The starting design is a nanobody that rests mainly on its CDR2 region against a bacterial polymerase nucleotidyl transferase domain-containing protein.

Target: MIVKLNIDKNKLDKFCKENNIKKLSFFGSILTDKFTDASDIDILVEFKKDHKPGFLGMAKMERELSEFLNIKIDLKTIEELSQHIRESIVQEAEVKYG

Starting design: QVQLVESGGGLVQPGGSLRLSCAASGFTIADNISGWYRQAPGKQRELVARFYSPNLTIYADSVKGRFTISGDNAKNTVYLQMNSLKPEDTAVYYCNAIVRLGGRRDDVEEYWGQGTQVTVSS

The predicted pose of the binder on its target:
């Protein structure tokens, strides 16, 4: 890992607690030095058991995170990841909550 | 149309400080991604820091804790505060931006400044 993320921990912790998030991680181009891949920020979330929100709840969280970070983000769950790359993404992700 | 102008480089002794500035025109830093890279002689250009927003910044491991990237939206300028400078920080420092093209949210272009020399030597 050649870069380190700096994020407001207090705001992130509050957001995760309020949304029943068990674990939140960054993955993809934000962890690299390639600018051409940095237009969106990929975020992986895992929810507490039986607390996974529906489609509208996910969309709301995505908008709230985008506003908090002041950049477009793409919020995904493990199930939304391609099966071919799922294990690699989870292993390489930088955990910021949980 | 897009232009990045670096300033603030120079010669400094080890342990010293410098502040680099990158004045941007043709886009707003608030709506786009800005950063600093550096290139030492005989080496590849490497990321130093990236500014997404006041709430999200990225640093190369080698500079974290010593360097701080920030933005001033009113002046449309990105800064790199470099503290505790070491001889290995000697390089040409380049301002960089990823700018969204009008009307295409996912269509971006990458822009570079001319570079500013930072030399850390006793």
């Amino acid at each position: 890992m050649i870069v380190k993320l700096n994020i407001d921990k207090n705001k992130l912790d509050k957001f995760c607690k309020e949304n029943n998030i068990k674990k939140l991680s960054f993955f993809g181009s934000i962890l690299t030095d390639k600018f051409t891949d940095a237009s969106d920020i990929d975020i992986l979330v895992e929810f507490k058991k039986d607390h996974k929100p529906g489609f509208l709840g996910m969309a709301k969280m995505e908008r709230e995170l985008s506003e908090f970070l002041n950049i477009k983000i793409d919020l995904k769950t493990i199930e939304e990841l391609s099966q071919h790359i799922r294990e690699s993404i989870v292993q390489e992700a930088e955990v910021k909550y949980g | 149309q897009v232009q990045l102008v670096e300033s603030g480089g120079g010669l400094v002794q080890p342990g010293g400080s410098l502040r680099l500035s990158c004045a941007a025109s043709g886009f707003t830093i608030a709506d786009n991604i800005s950063g600093w890279y550096r290139q030492a002689p005989g080496k590849q250009r490497e990321l130093v820091a990236r500014f997404y927003s006041p709430n999200l910044t990225i640093y190369a491991d080698s500079v974290k804790g010593r360097f701080t990237i920030s933005g001033d939206n009113a002046k449309n300028t990105v800064y790199l505060q470099m503290n505790s400078l070491k001889p290995e920080d000697t390089a040409v420092y380049y301002c960089n931006a990823i700018v969204r093209l009008g009307g295409r949210r996912d269509d971006v272009e990458e822009y570079w400044g001319q570079g500013t020399q930072v030399t850390v030597s006793s």

Numbering is sequential along each chain, and residues belong to the binder unless marked as the target's. The backbones of T57, Y59 and D61 hydrogen-bond to target N6, K4 and I2, like one strand pairing with another. Y52, L56 and I58 meet hydrophobic side chains, while I33 of CDR1 touches target A38 and I71. All structures here, and every gain, loss or tie, are computational estimates.

Design 1. Claim: the R100→I variant and the starting design bind about equally. True or false?

Prediction: False; the variant binds worse. R100, in CDR3, has no lasting contact with the target, yet with isoleucine no reliable pose emerges. The contacts do not explain this, and R100 stays.

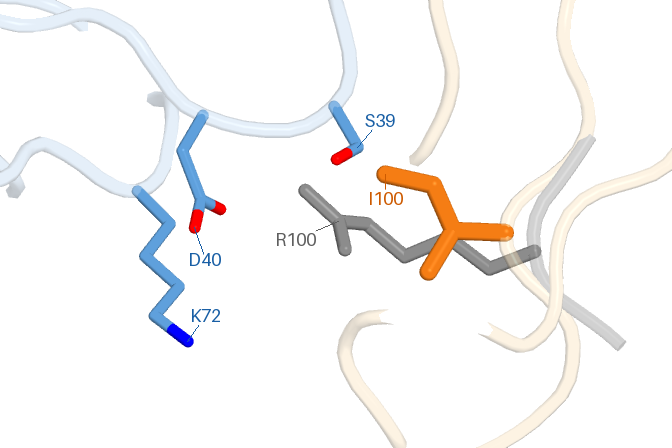
R100→I on the earlier pose near target S39, D40 and K72, with the old side chain gray, the new orange and target residues blue. The close-ups each come from a single predicted structure, whose polar contacts are dashed; the text goes by what most predictions agree on, which may be fewer bonds.

Design 2. If we introduce I58→L, should we expect the binder to improve?

Prediction: Yes, improvement is expected. Leucine keeps this CDR2 position against target V3 and L5 but leaves target I30, whose backbone now hydrogen-bonds to Y52. L56 moves from target L69 to F26, and T57 loses a bond to target N6. A differently branched hydrophobe may let its neighbours settle better. This becomes the working design.

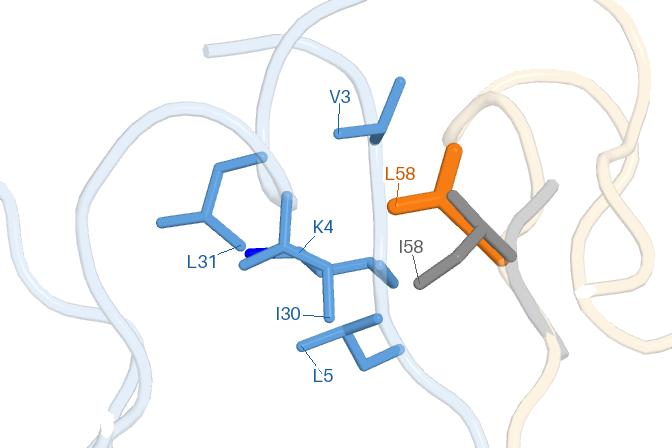
I58→L beside target V3, L5 and I30.

Design 3. Is binding better after I33→R and N55→M, or not?

Prediction: Not; it is worse. Position 33 trades target F35 and D37 for I71. In CDR2, N55 bonds to the backbone of target F68, whereas methionine pairs with the backbone of target D8. The binder shifts, R50 gains a salt bridge to target D37, and Y52 loses target I30 and F35. Neither replacement is kept.

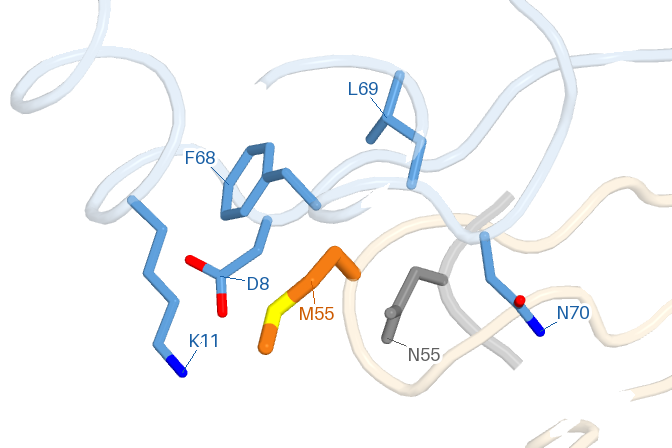
N55→M near target D8, K11 and F68.

Design 4. Is the variant with I33→R alone a weaker or stronger partner for the target?

Prediction: Weaker, it appears. Isoleucine lies against target F35 and D37, while arginine leaves the pose uncertain. A nearby acid is evidently not enough to make arginine fit in this setting, so I33 remains.

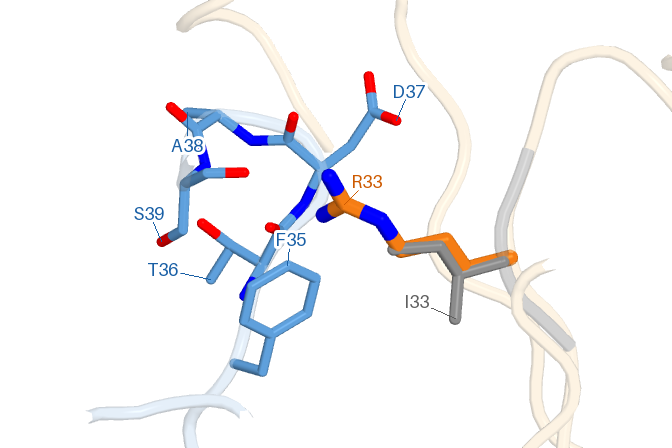
I33→R on the earlier pose, near target F35 and D37.

Design 5. Claim: the Y52→Q, N55→D variant and the working design bind about equally. True or false?

Prediction: False; the variant binds far worse. Y52 covers target I30, F35 and I71, and N55 touches target L69. The variant finds no dependable placement and is dropped. Greater polarity may suit this greasy surface poorly, though the replacements cannot be judged separately.

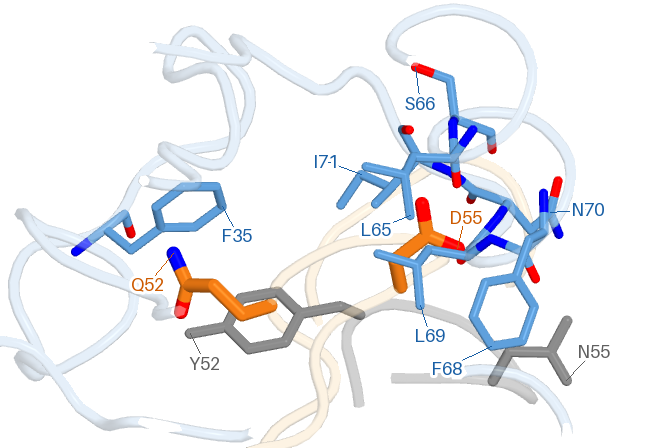
Y52→Q and N55→D on the earlier pose, near target F35, F68 and I71.

Design 6. If we introduce I33→R with Y52→L, should we expect improvement?

Prediction: Yes. R33 now forms a salt bridge with target D37 and bonds to its backbone. L52 keeps target F35 but gives up the tyrosine's hold on I30 and I71. The binder shifts: R50 also bridges to target D37, P54 bonds to target N6, and T57 and Y59 leave their former backbone partners. Since arginine alone fares worse, the smaller residue at 52 may make room for this arrangement. Both replacements enter the working design.

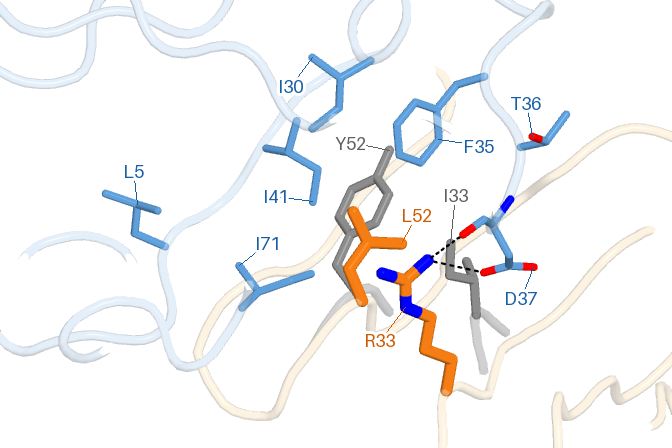
Y52→L and I33→R with target F35, D37 and I71.

Design 7. Is binding better after I98→N, or not?

Prediction: Not better; about the same. I98, in CDR3, only grazes target D37, and asparagine hydrogen-bonds to it. The new bond may merely replace bonds to water. I98 stays.

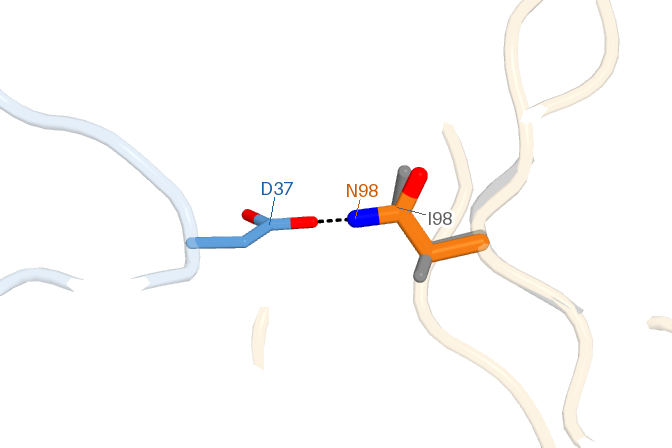
I98→N beside target D37.

Design 8. Is the L56→K, L58→V variant a weaker or stronger partner?

Prediction: Far weaker, it appears. L56 nestles among target V3, F26, I41 and I71, and L58 meets target V3, I30 and F35. The variant has no trustworthy pose. Burying a charge and shortening a hydrophobe could each be costly, and both leucines remain.

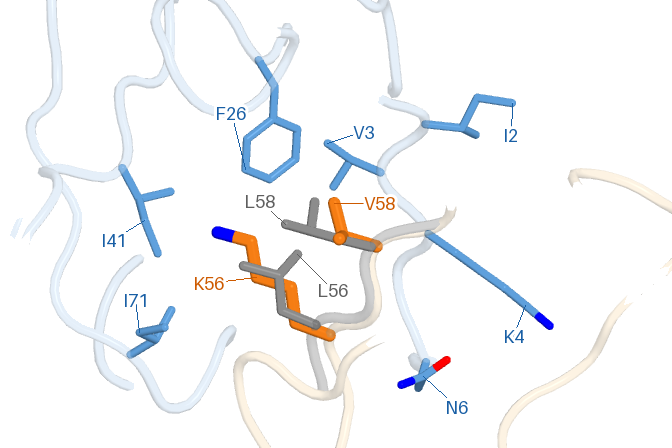
L56→K and L58→V on the earlier pose, near target V3, F26 and I41.

Design 9. Claim: the R50→K variant and the working design bind about equally. True or false?

Prediction: False; the variant binds better. Lysine preserves this CDR2 position's salt bridge to target D37. The only new feature, E110 nearing that same acid, should be repulsive, so the contacts do not account for the gain. K50 is carried forward.

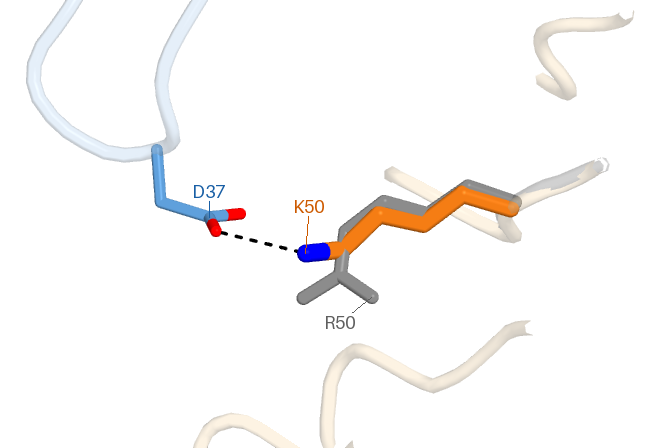
R50→K beside target D37.

Design 10. If we introduce T57→D and I98→F, should we expect improvement?

Prediction: No, expect a decline. D57 keeps the threonine's bonds to target K4 and N6, and F98 touches target D37 as isoleucine does. However, K50 loses its salt bridge, P54 its bond to target N6, and D61 its contact with target M1. These indirect losses may be the cost, and the pair is dropped.

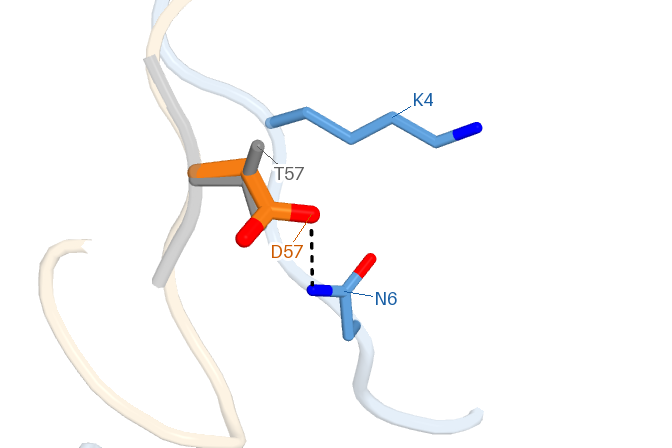
T57→D beside target K4 and N6.

Design 11. Is binding better after S53→Y and N55→F, or not?

Prediction: Not; it is far worse. S53, in CDR2, bonds to the backbone of target L69 and N70, and N55 to that of target N6 and F68. With the aromatic pair, no convincing pose forms. The rings may crowd a turn lying so close to the target's main chain, and neither is kept.

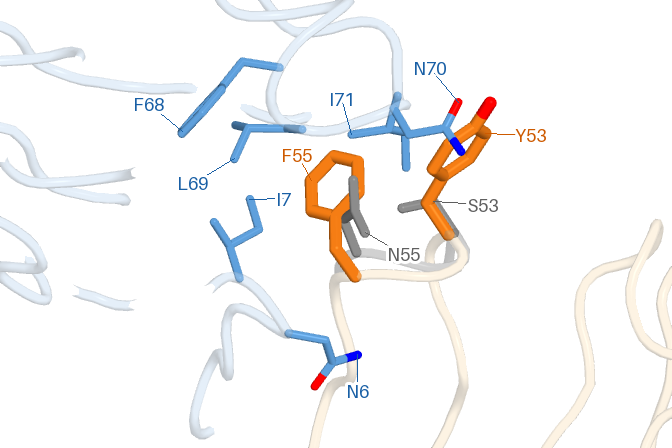
N55→F and S53→Y on the earlier pose, near target N6, L69 and N70.

Design 12. Is the S53→D, Y59→W variant a weaker or stronger partner?

Prediction: Much weaker, it appears. Y59 now pairs with the backbone of target I2 and leans on target K4, while S53 holds the backbone of target L69 and N70. The variant cannot be placed reliably and is set aside. Aspartate cannot donate a hydrogen bond as serine does, though tryptophan's bulk may also matter.

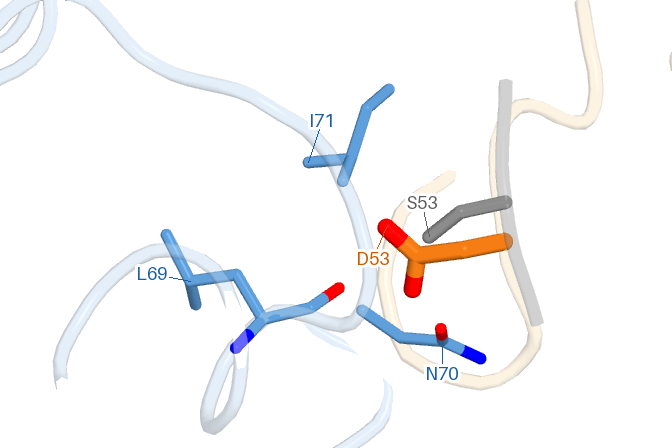
S53→D on the earlier pose, near target L69, N70 and I71.

Design 13. Claim: the Y59→M variant and the working design bind about equally. True or false?

Prediction: True, about equally. Methionine loses the contact with target K4 but keeps the backbone bond to target I2, suggesting that the main chain matters more here than the ring. Y59 stays.

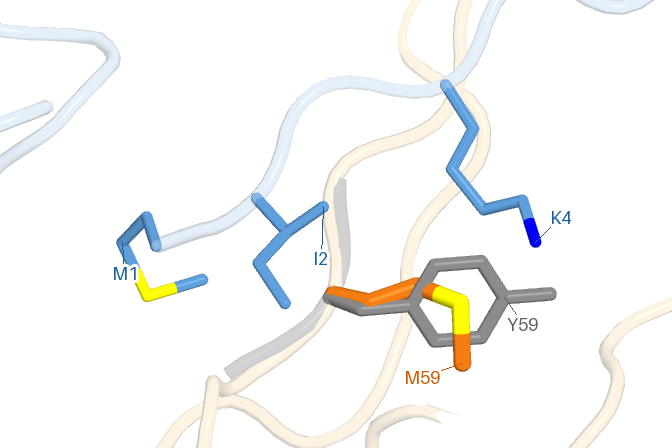
Y59→M with target M1, I2 and K4.

Design 14. If we introduce N55→M and L56→V, should we expect improvement?

Prediction: Yes, improvement is expected. M55 keeps the backbone bond to target N6 and the contacts with I7 and L69, giving up target F68 and N70. V56 leaves target V3, F26 and I41 to sit against L69 and I71. The pair may fit this hydrophobic patch better, although neither can be credited alone. Both join the working design.

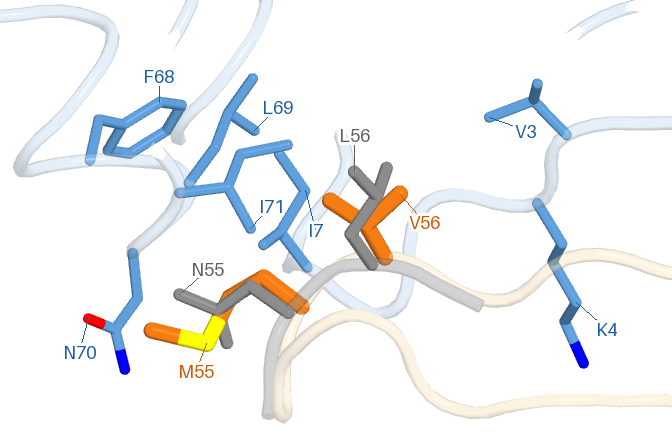
N55→M and L56→V near target I7, L69 and I71.

Design 15. Is binding better after K50→Y and Y59→F, or not?

Prediction: Not; it is far worse. Uncharged Y50 loses the salt bridge to target D37 and finds no stable substitute. The strand pairing slips, with position 59 moving from target I2 to K4 and T57 from target K4 to N6, while P54 and M55 release target N6. Either replacement could contribute, and both are dropped.

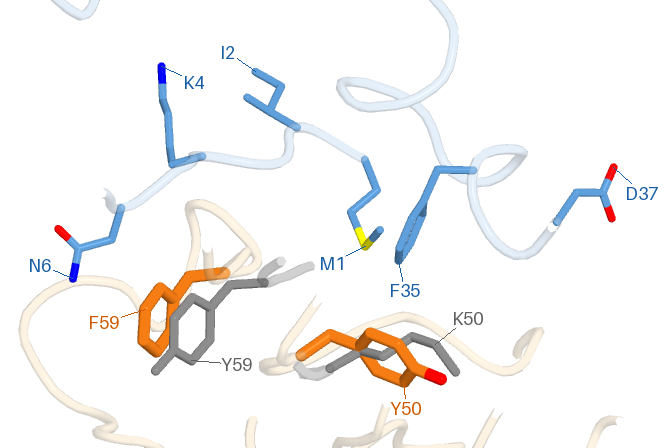
Y59→F and K50→Y with target I2, K4 and D37.

Design 16. Is the F51→D variant a weaker or stronger partner?

Prediction: Weaker, it appears. F51, in CDR2, only brushes target N6, and aspartate makes no consistent contact, although V56 gains target L5. The ring may support the nanobody's own loop, which interface contacts would not reveal. F51 stays.

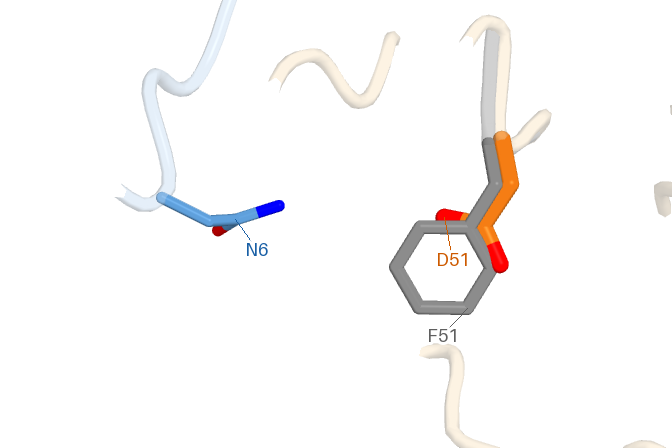
F51→D near target N6.

Design 17. Claim: the L52→I, Y59→F variant and the working design bind about equally. True or false?

Prediction: False; the variant binds far worse. L52 rests on target F35 and I71, and Y59 on target I2 and K4, but the variant yields no credible pose. Isoleucine's branching may fit poorly, yet F59 also appears in design 15, so the cause is unresolved. Neither is kept.

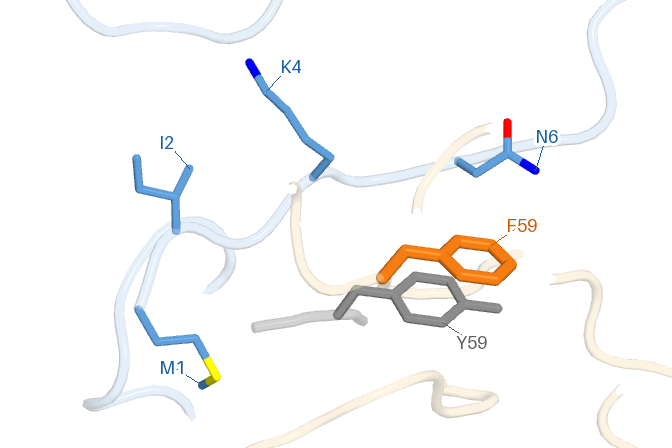
Y59→F on the earlier pose, near target I2 and K4.

The best overall is design 14, which carries I33→R, R50→K, Y52→L, N55→M, L56→V and I58→L. It is predicted to bind far better than the start, with a confidently modelled interface.

Final design: QVQLVESGGGLVQPGGSLRLSCAASGFTIADNRSGWYRQAPGKQRELVAKFLSPMVTLYADSVKGRFTISGDNAKNTVYLQMNSLKPEDTAVYYCNAIVRLGGRRDDVEEYWGQGTQVTVSS

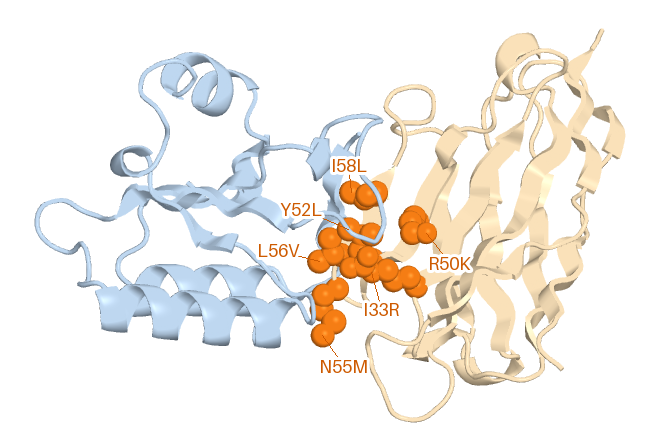
The final complex, target pale blue and binder pale orange, with side chains that differ from the start as orange spheres.

For this target, the predictions favor a CDR2 whose backbone at 59, 57 and 55 pairs with target I2, K4 and N6. They favor aliphatic side chains of particular shapes: L52 against target F35 and I71, M55 and V56 around target L69, and L58 against target V3, I30 and F35. Target D37 is best met by K50 and R33, the arginine helping only in company with L52. A small hydrogen-bond donor at 53 suits the backbone of target L69, and position 59 tolerates methionine as well as tyrosine.

The predictions argue against replacing F51 with an acid or R100 with isoleucine, however little those residues touch the target. On the evidence of paired replacements, they also discourage charge at 55 to 57, polarity at 52, bulk or charge at 53, and loss of the positive charge at 50.